# Designing a Minibinder for a Spore Coat Protein U Domain

The target is the spore coat protein U domain-containing protein from Rhizobacter sp. Root1221.

Target sequence: MTTTQRAVSTALALGALLGVQGSACAASTTVHASICVAEDIIPATDLARGIDGLTNKSSETAYIACPIVRSKDPSAAGMHAFVSGFVPNGTLWCTLWSAKKSGGAIGQAFNFTGPGTFQLGNFLSQAEMPWQSVQSVECSLPPNAQLFNITVIL

Starting binder: SKEKSPAEQRKGLLDNLRQVAAKMKAKGVSEADIRAILEITLRHAAENIMPDAFKDVRQGLFGAVDEILKEIN

The predicted pose of the binder on its target:
């Protein structure tokens, strides 16, 4: 075995390992719903933040936006995002948004009619998340409904 | 009105995942990636959100994933 053959074999093995790591399967990140904020256009009057999430304490529907922070661009698998929570009465309506650098946005809606605990979400393809786009979950939160967390699978 | 039962909670979750998986397939996401996403999502629900909804299910989590993949193919 020559030194040249060893060097070539080592380079190919390293490239194969890097390629395998680059094709890694989906990973998830779950964040506390306290990251969500009231939307400026329709300010929420009474949002309570606690250990278990964000609760709409008002008698009116609250409109909130939950930013999605991600460390990488999506693969061909795209991005699945879902929220978990509880709705005592009425209907929670959410949209998973992708906002482009150039303006404009694409939304994927989902909803839950209480009463009950839920986990619901939607999907954005790689093409719907172009370079420098930002994502968020926007929800209409009926009175006394609670969001626990947001989970992103990228 | 009454809170949804564990079985109703499970059905609502699975119905949403069927719709999401169908969108993934329509957008060209591979079956292996769809499976991985479904497994993570259902595990999160079973462990953190609605544990009673999956406590006595004959199919278990893997059975639910297999059923969804079968339905969208």

Every structure and binding outcome here comes from computation rather than measurement.

## 1. Glu3→Ser + Lys4→Phe + Ala45→Leu

Problem: What is your verdict on Glu3→Ser + Lys4→Phe + Ala45→Leu: a help, a hindrance, or neither?

Solution: A large hindrance to predicted binding, so the starting design remains our baseline. There, binder Lys4 rests against target Phe112 and shares a backbone hydrogen bond with Pro115, while binder Glu3 and Ala45 only graze the target. The mutant cannot be placed reliably, so contacts cannot tell us which mutation is responsible.

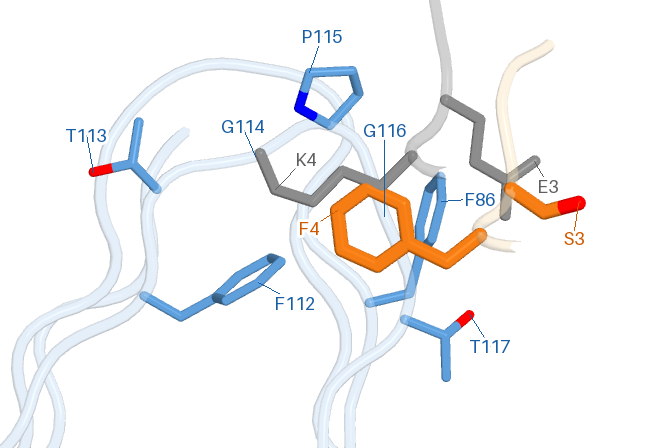
Lys4→Phe and Glu3→Ser near target Phe86, Phe112 and Pro115, with old side chains gray, new ones orange and target residues blue. Here and below, any dashes link polar atoms that lie close in one sampled model; the text goes by what most predictions agree on, which may be fewer bonds.

## 2. Ile40→Glu

Problem: Pick the word for predicted binding after Ile40→Glu: stronger or weaker?

Solution: Stronger, and this mutant becomes the baseline. Ile40, in the binder's second helix, lies against target Ile153. Glutamate keeps that contact and also meets target Ser28, forming a hydrogen bond. The gain probably comes from pairing a carbon stem that packs with a tip that accepts hydrogen bonds.

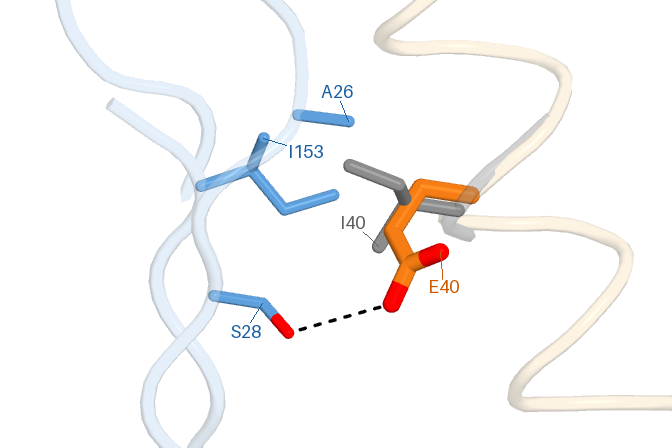
Ile40→Glu with target Ala26, Ser28 and Ile153.

## 3. Met50→Asn

Problem: Does Met50→Asn push predicted affinity up or down?

Solution: Far down, so we keep methionine. From a binder loop, Met50 leans on target Phe118, whereas asparagine finds no lasting contact. A long, flexible, nonpolar side chain likely suits that aromatic ring better than a short amide does.

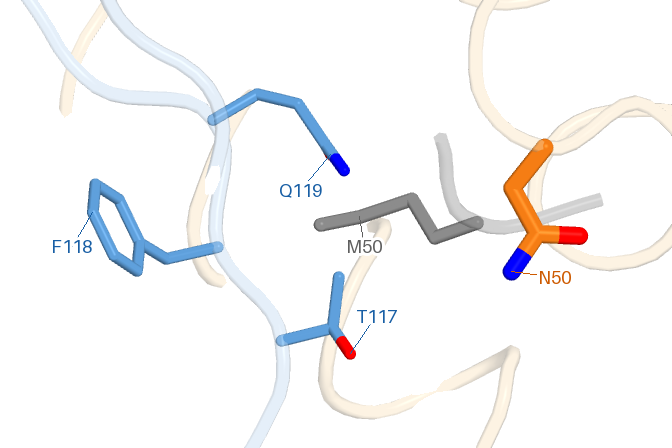
Met50→Asn with target Thr117, Phe118 and Gln119.

## 4. Gly12→Ile

Problem: Would Gly12→Ile count as an affinity-maturing change?

Solution: Yes, it matures predicted affinity, and Ile12 joins Glu40 in the baseline. Gly12, in the binder's first helix, scarcely reaches target Leu120. Isoleucine settles against both Leu120 and Phe112, plausibly covering a hydrophobic patch that glycine leaves open.

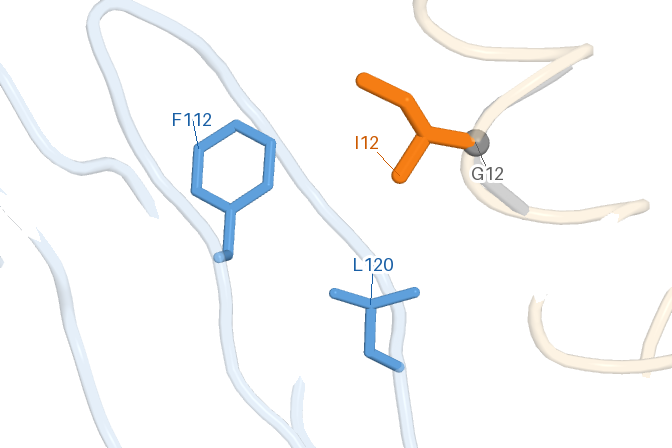
Gly12→Ile with target Phe112 and Leu120, the old binder overlaid on the new pose.

## 5. Glu40→Ser

Problem: Is the binder worse than the baseline after Glu40→Ser?

Solution: Yes, it is predicted to bind far worse, and Glu40 stays. Serine gives up the hydrogen bond to target Ser28 and the packing against Ile153, and the binder shifts. Polarity alone seems insufficient here: the side chain also needs reach.

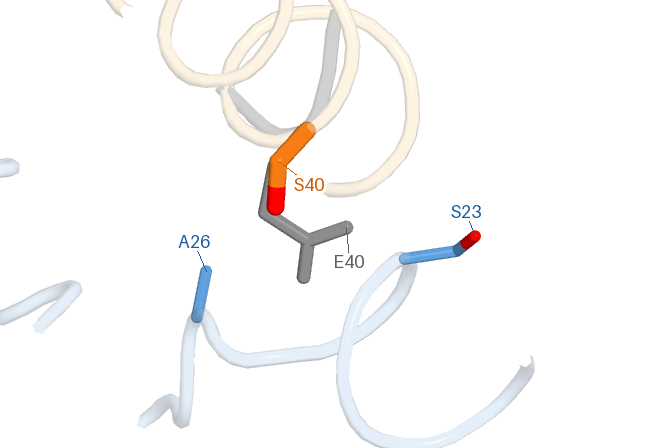
Glu40→Ser with target Ser23 and Ala26, the old binder overlaid on the new pose.

## 6. Asp33→Gln

Problem: Is Asp33→Gln a help, a hindrance, or neither for predicted binding?

Solution: Neither, really, so the baseline stands. Either residue in this second-helix position sits against target Ala77, whose methyl group presumably cares little whether its neighbour is charged.

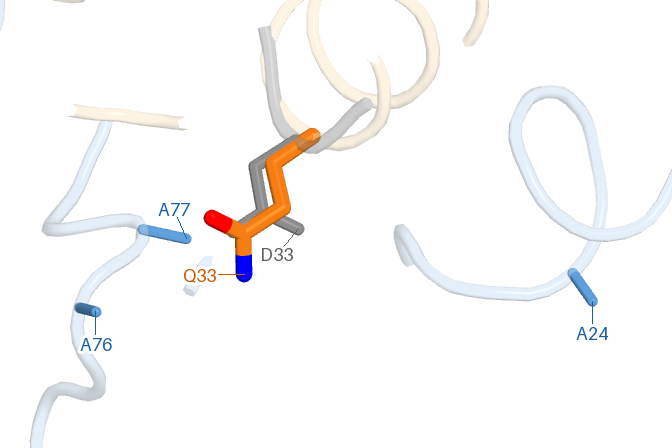
Asp33→Gln with target Ala24, Ala76 and Ala77.

## 7. Ile12→Leu + Leu13→Glu + Phe62→Tyr

Problem: Stronger or weaker: which describes modelled binding after Ile12→Leu + Leu13→Glu + Phe62→Tyr?

Solution: Much weaker, and none is kept. Binder Leu12 only brushes target Phe112 and Leu120, where isoleucine fits closely. Binder Glu13 turns a faint contact with target Gln119 into packing and a hydrogen bond to its backbone, while position 62 stays off the interface. Binder Lys4 and Thr41 lose backbone hydrogen bonds. The losses may outweigh the gains, but no single mutation can be blamed.

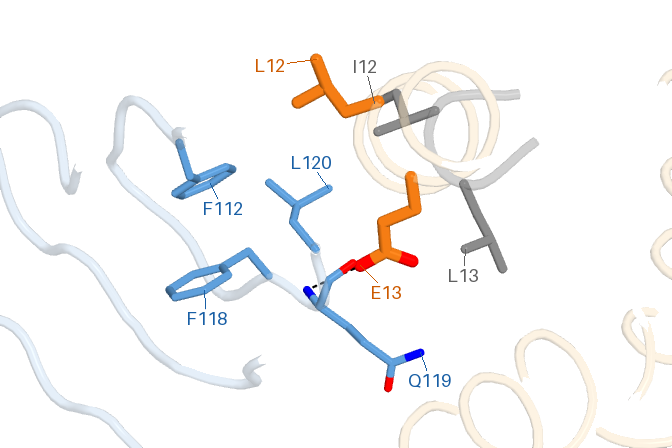
Leu13→Glu and Ile12→Leu with target Phe112, Gln119 and Leu120.

## 8. Lys4→Leu

Problem: In your opinion, does Lys4→Leu move computed affinity up or down?

Solution: Sharply down, so lysine stays. In the binder's opening loop, Lys4 lies on target Phe112 and hydrogen bonds to the backbones of Thr113 and Pro115. With leucine the binder docks differently, placing this residue against target Arg70, Ser71 and Lys72. Lysine's long stem and polar tip may help anchor the original arrangement.

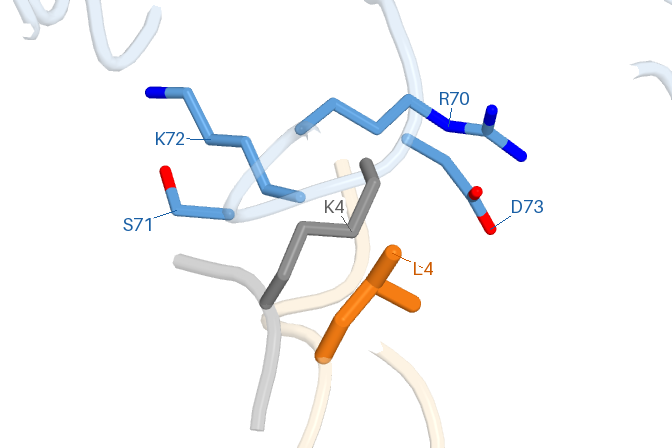
Lys4→Leu with target Arg70, Ser71 and Lys72, the old binder overlaid on the new pose.

## 9. Gln9→Tyr

Problem: Would you call Gln9→Tyr affinity-maturing?

Solution: No, it badly erodes predicted affinity and is dropped. Gln9, in the first helix, skims target Thr117, while tyrosine presses against both Gly116 and Thr117. However, binder Glu3 loses target Phe86, and binder Lys4 loses its backbone bond to target Pro115. The bulky ring may unsettle the binder's opening loop.

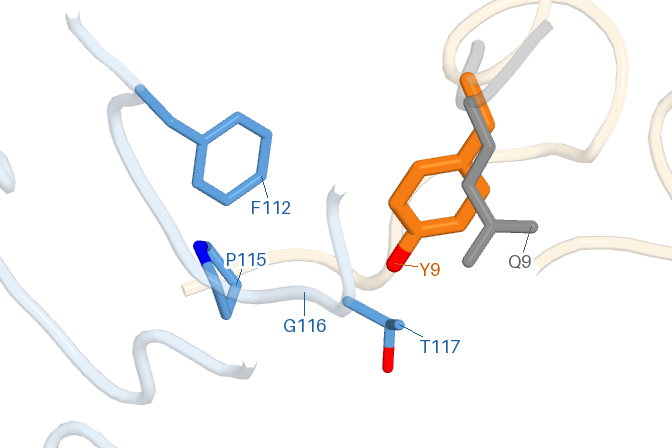
Gln9→Tyr with target Pro115, Gly116 and Thr117.

## 10. Ser1→Leu + Leu13→Pro + Asp56→Ala

Problem: Does Ser1→Leu + Leu13→Pro + Asp56→Ala make a worse binder than the baseline?

Solution: Yes, predicted binding is far worse, and all are discarded. Binder residue 1 moves from target Pro115 to Asn89, residue 13 remains marginal, and residue 56 has no stable contact either way. Binder Lys4 again loses its bond to target Pro115. Proline could distort the first helix, although this mutant does not isolate its effect.

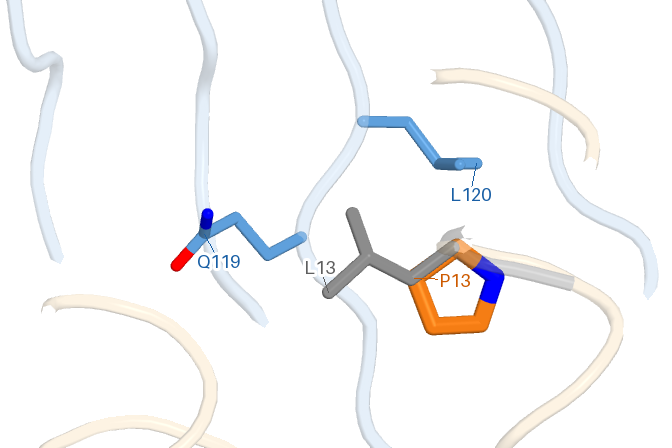
Leu13→Pro with target Gln119 and Leu120.

## 11. Ala45→Asp

Problem: Your verdict on Ala45→Asp: help, hindrance, or neither?

Solution: A large hindrance to modelled binding, so alanine stays. In the baseline, the backbone of binder Ala45 hydrogen bonds to target Gln119. Aspartate loses that bond, and binder Thr41 loses its own to the same partner. A larger, charged side chain probably keeps the second helix from approaching closely.

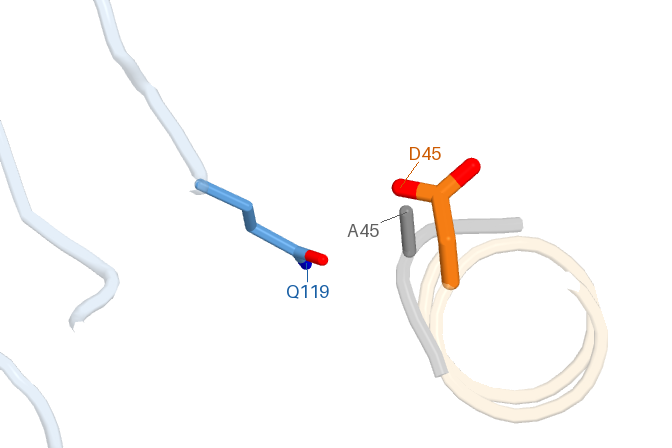
Ala45→Asp with target Gln119.

## 12. Asn16→His

Problem: Is the Asn16→His mutant's predicted binding stronger or weaker?

Solution: Much weaker, and Asn16 remains. From the first helix, both residues touch target Leu120 and hydrogen bond to the backbone of Gly121. Binder Ile12 does lose its packing against target Leu120, perhaps through crowding, but the contacts do not fully explain so large a drop.

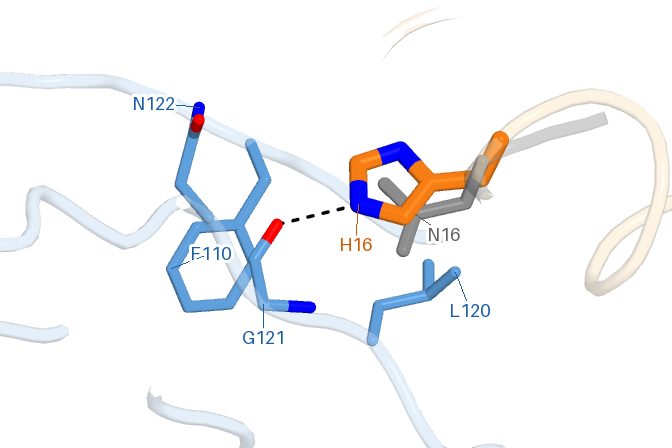
Asn16→His with target Phe110, Leu120 and Gly121.

## 13. Lys4→Asp + Gln9→Met + Phe62→Asn

Problem: Which way does Lys4→Asp + Gln9→Met + Phe62→Asn push expected affinity?

Solution: Far down, leaving the baseline unchanged. Binder Asp4 keeps none of lysine's contacts, Met9 sits more firmly on target Thr117 than glutamine does, and binder position 62 stays uninvolved. The whole binder shifts. Losing Lys4 is a plausible cause, given Lys4→Leu, but the other mutations may contribute.

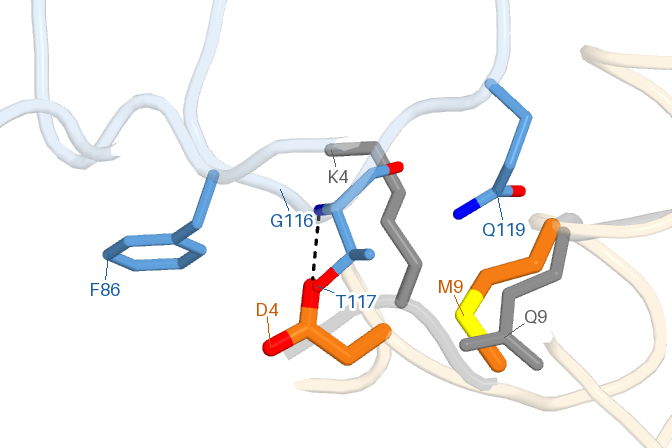
Lys4→Asp and Gln9→Met with target Phe86, Gly116 and Thr117, the old binder overlaid on the new pose.

## 14. Leu13→His

Problem: Does Leu13→His mature affinity?

Solution: No, it erodes predicted affinity, so leucine stays. Both residues only skim target Gln119 and Leu120. Elsewhere, binder Lys4 loses its bond to target Pro115, and binder His44 trades hydrogen bonds with target Gln119 and Thr151 for one with Ser28. The cost therefore looks indirect.

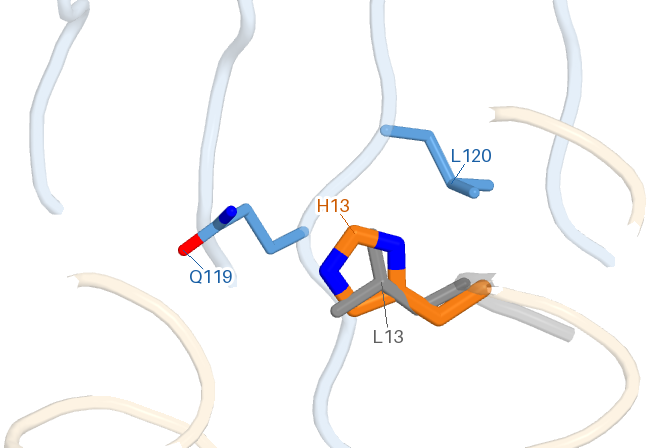
Leu13→His with target Gln119 and Leu120.

## 15. Thr41→Gln

Problem: Is the Thr41→Gln mutant a worse binder than the baseline?

Solution: Yes, it is modelled to bind worse and is set aside. Thr41, in the second helix, nestles against target His80 and Phe82, hydrogen bonding to His80 and, through its backbone, to Gln119. Glutamine touches Phe82 and Gln119 but makes neither bond, perhaps because its polar group extends too far.

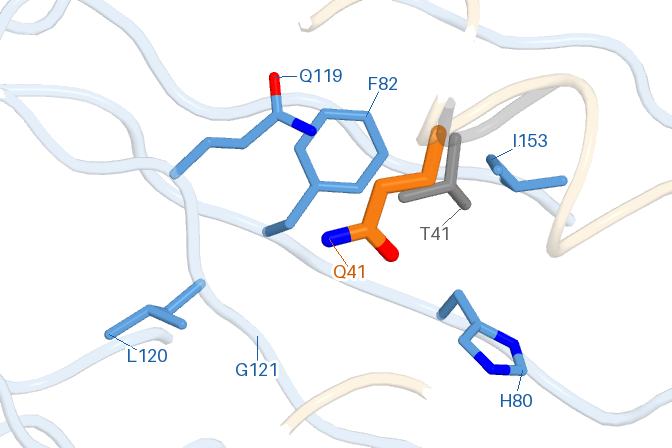
Thr41→Gln with target His80, Phe82 and Gln119.

## 16. Lys11→Glu + Asp33→Gln + Leu61→Lys

Problem: How do you judge Lys11→Glu + Asp33→Gln + Leu61→Lys: a help, a hindrance, or neither?

Solution: A help to predicted binding, and all three enter the baseline. Binder positions 11 and 61 make no lasting target contact before or after, and position 33 still rests on target Ala77. Binder Glu3 gains contact with target Pro115, and binder His44 changes hydrogen-bond partners. Since Asp33→Gln alone changes little, the other mutations or the combination presumably matter, though the contacts do not show how.

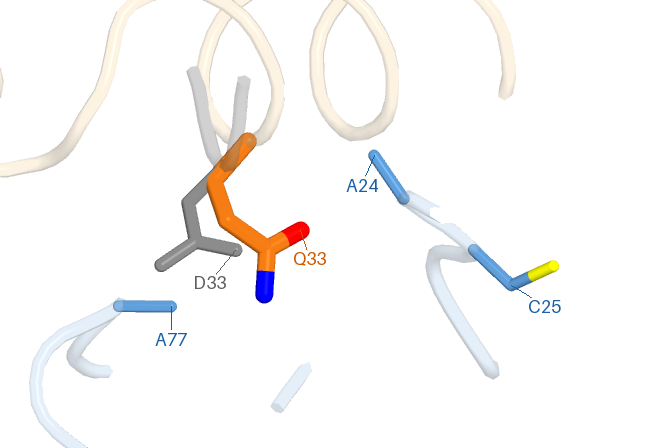
Asp33→Gln with target Ala24, Cys25 and Ala77.

## 17. Thr41→Met

Problem: Choose the word for computed binding after Thr41→Met: stronger or weaker?

Solution: Weaker, so threonine stays. Methionine preserves the packing against target His80 and Phe82 and the backbone bond to Gln119, but loses the hydrogen bond to His80. Glutamine loses it too, suggesting that threonine's well-placed hydroxyl is what counts.

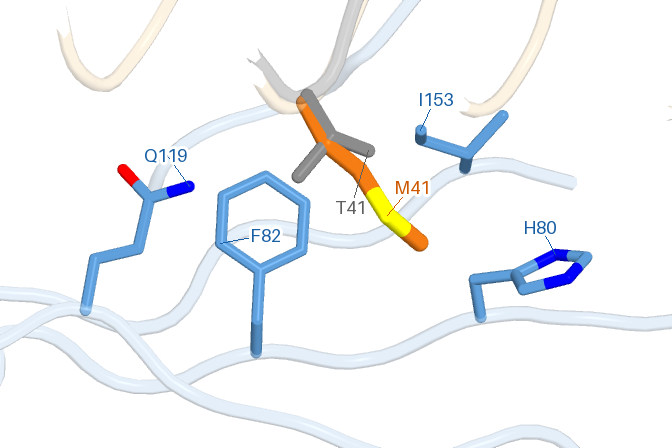
Thr41→Met with target His80, Phe82 and Gln119.

## 18. Asn16→Phe

Problem: Would you say Asn16→Phe sends predicted affinity up or down?

Solution: Steeply down, and we keep Asn16. Phenylalanine holds no stable target contact, giving up both Leu120 and the hydrogen bond to Gly121. With histidine also faring badly, this site appears to prefer a compact amide to a ring.

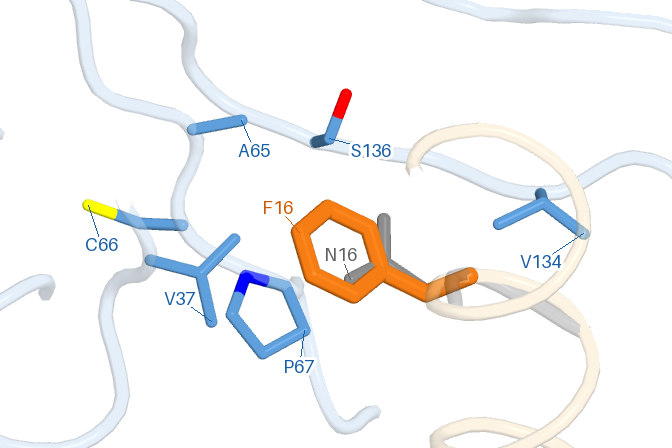
Asn16→Phe with target Val37, Pro67 and Val134, the old binder overlaid on the new pose.

## What the target wants

The best design carries Lys11→Glu + Gly12→Ile + Asp33→Gln + Ile40→Glu + Leu61→Lys. It has a confidently modelled interface and is predicted to bind far better than the start.

Final binder: SKEKSPAEQREILLDNLRQVAAKMKAKGVSEAQIRAILEETLRHAAENIMPDAFKDVRQGKFGAVDEILKEIN

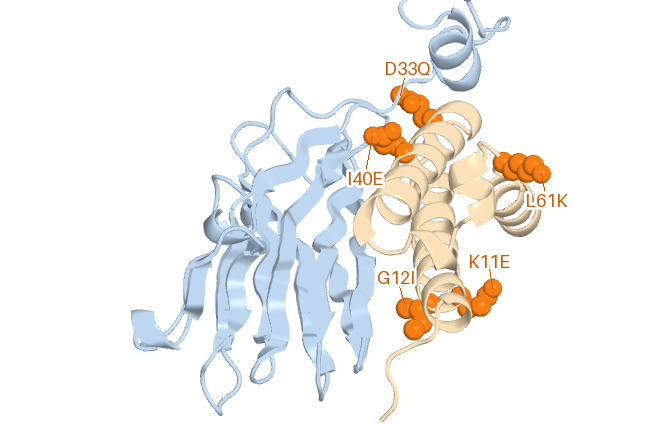
The final complex, with the target pale blue, the binder pale orange and side chains that differ from the start as orange spheres.

The predictions favor nonpolar side chains over the hydrophobic patches on the target's strands: binder Ile12 against target Phe112 and Leu120, and binder Met50 against target Phe118. Binder Met24 and Val29 likewise cover target Phe123, and binder Ile37 meets target His80 and Ile153, although no mutant tests these positions.

They also favor residues that pack and hydrogen bond at once, each with a suitable reach. On the binder, that means a long lysine at 4 for target Phe112, Thr113 and Pro115, a compact asparagine at 16 for Leu120 and Gly121, glutamate at 40 for Ser28 and Ile153, and threonine at 41 for His80 and Phe82. A small alanine at 45 appears to let the binder's backbone reach target Gln119.

They disfavor rings at binder positions 9, 13 and 16, short polar replacements at 40 and 50, longer side chains at 41, aspartate at 45 and the loss of Lys4. A new contact can come at the expense of established ones, so each mutation is best judged across the whole predicted interface.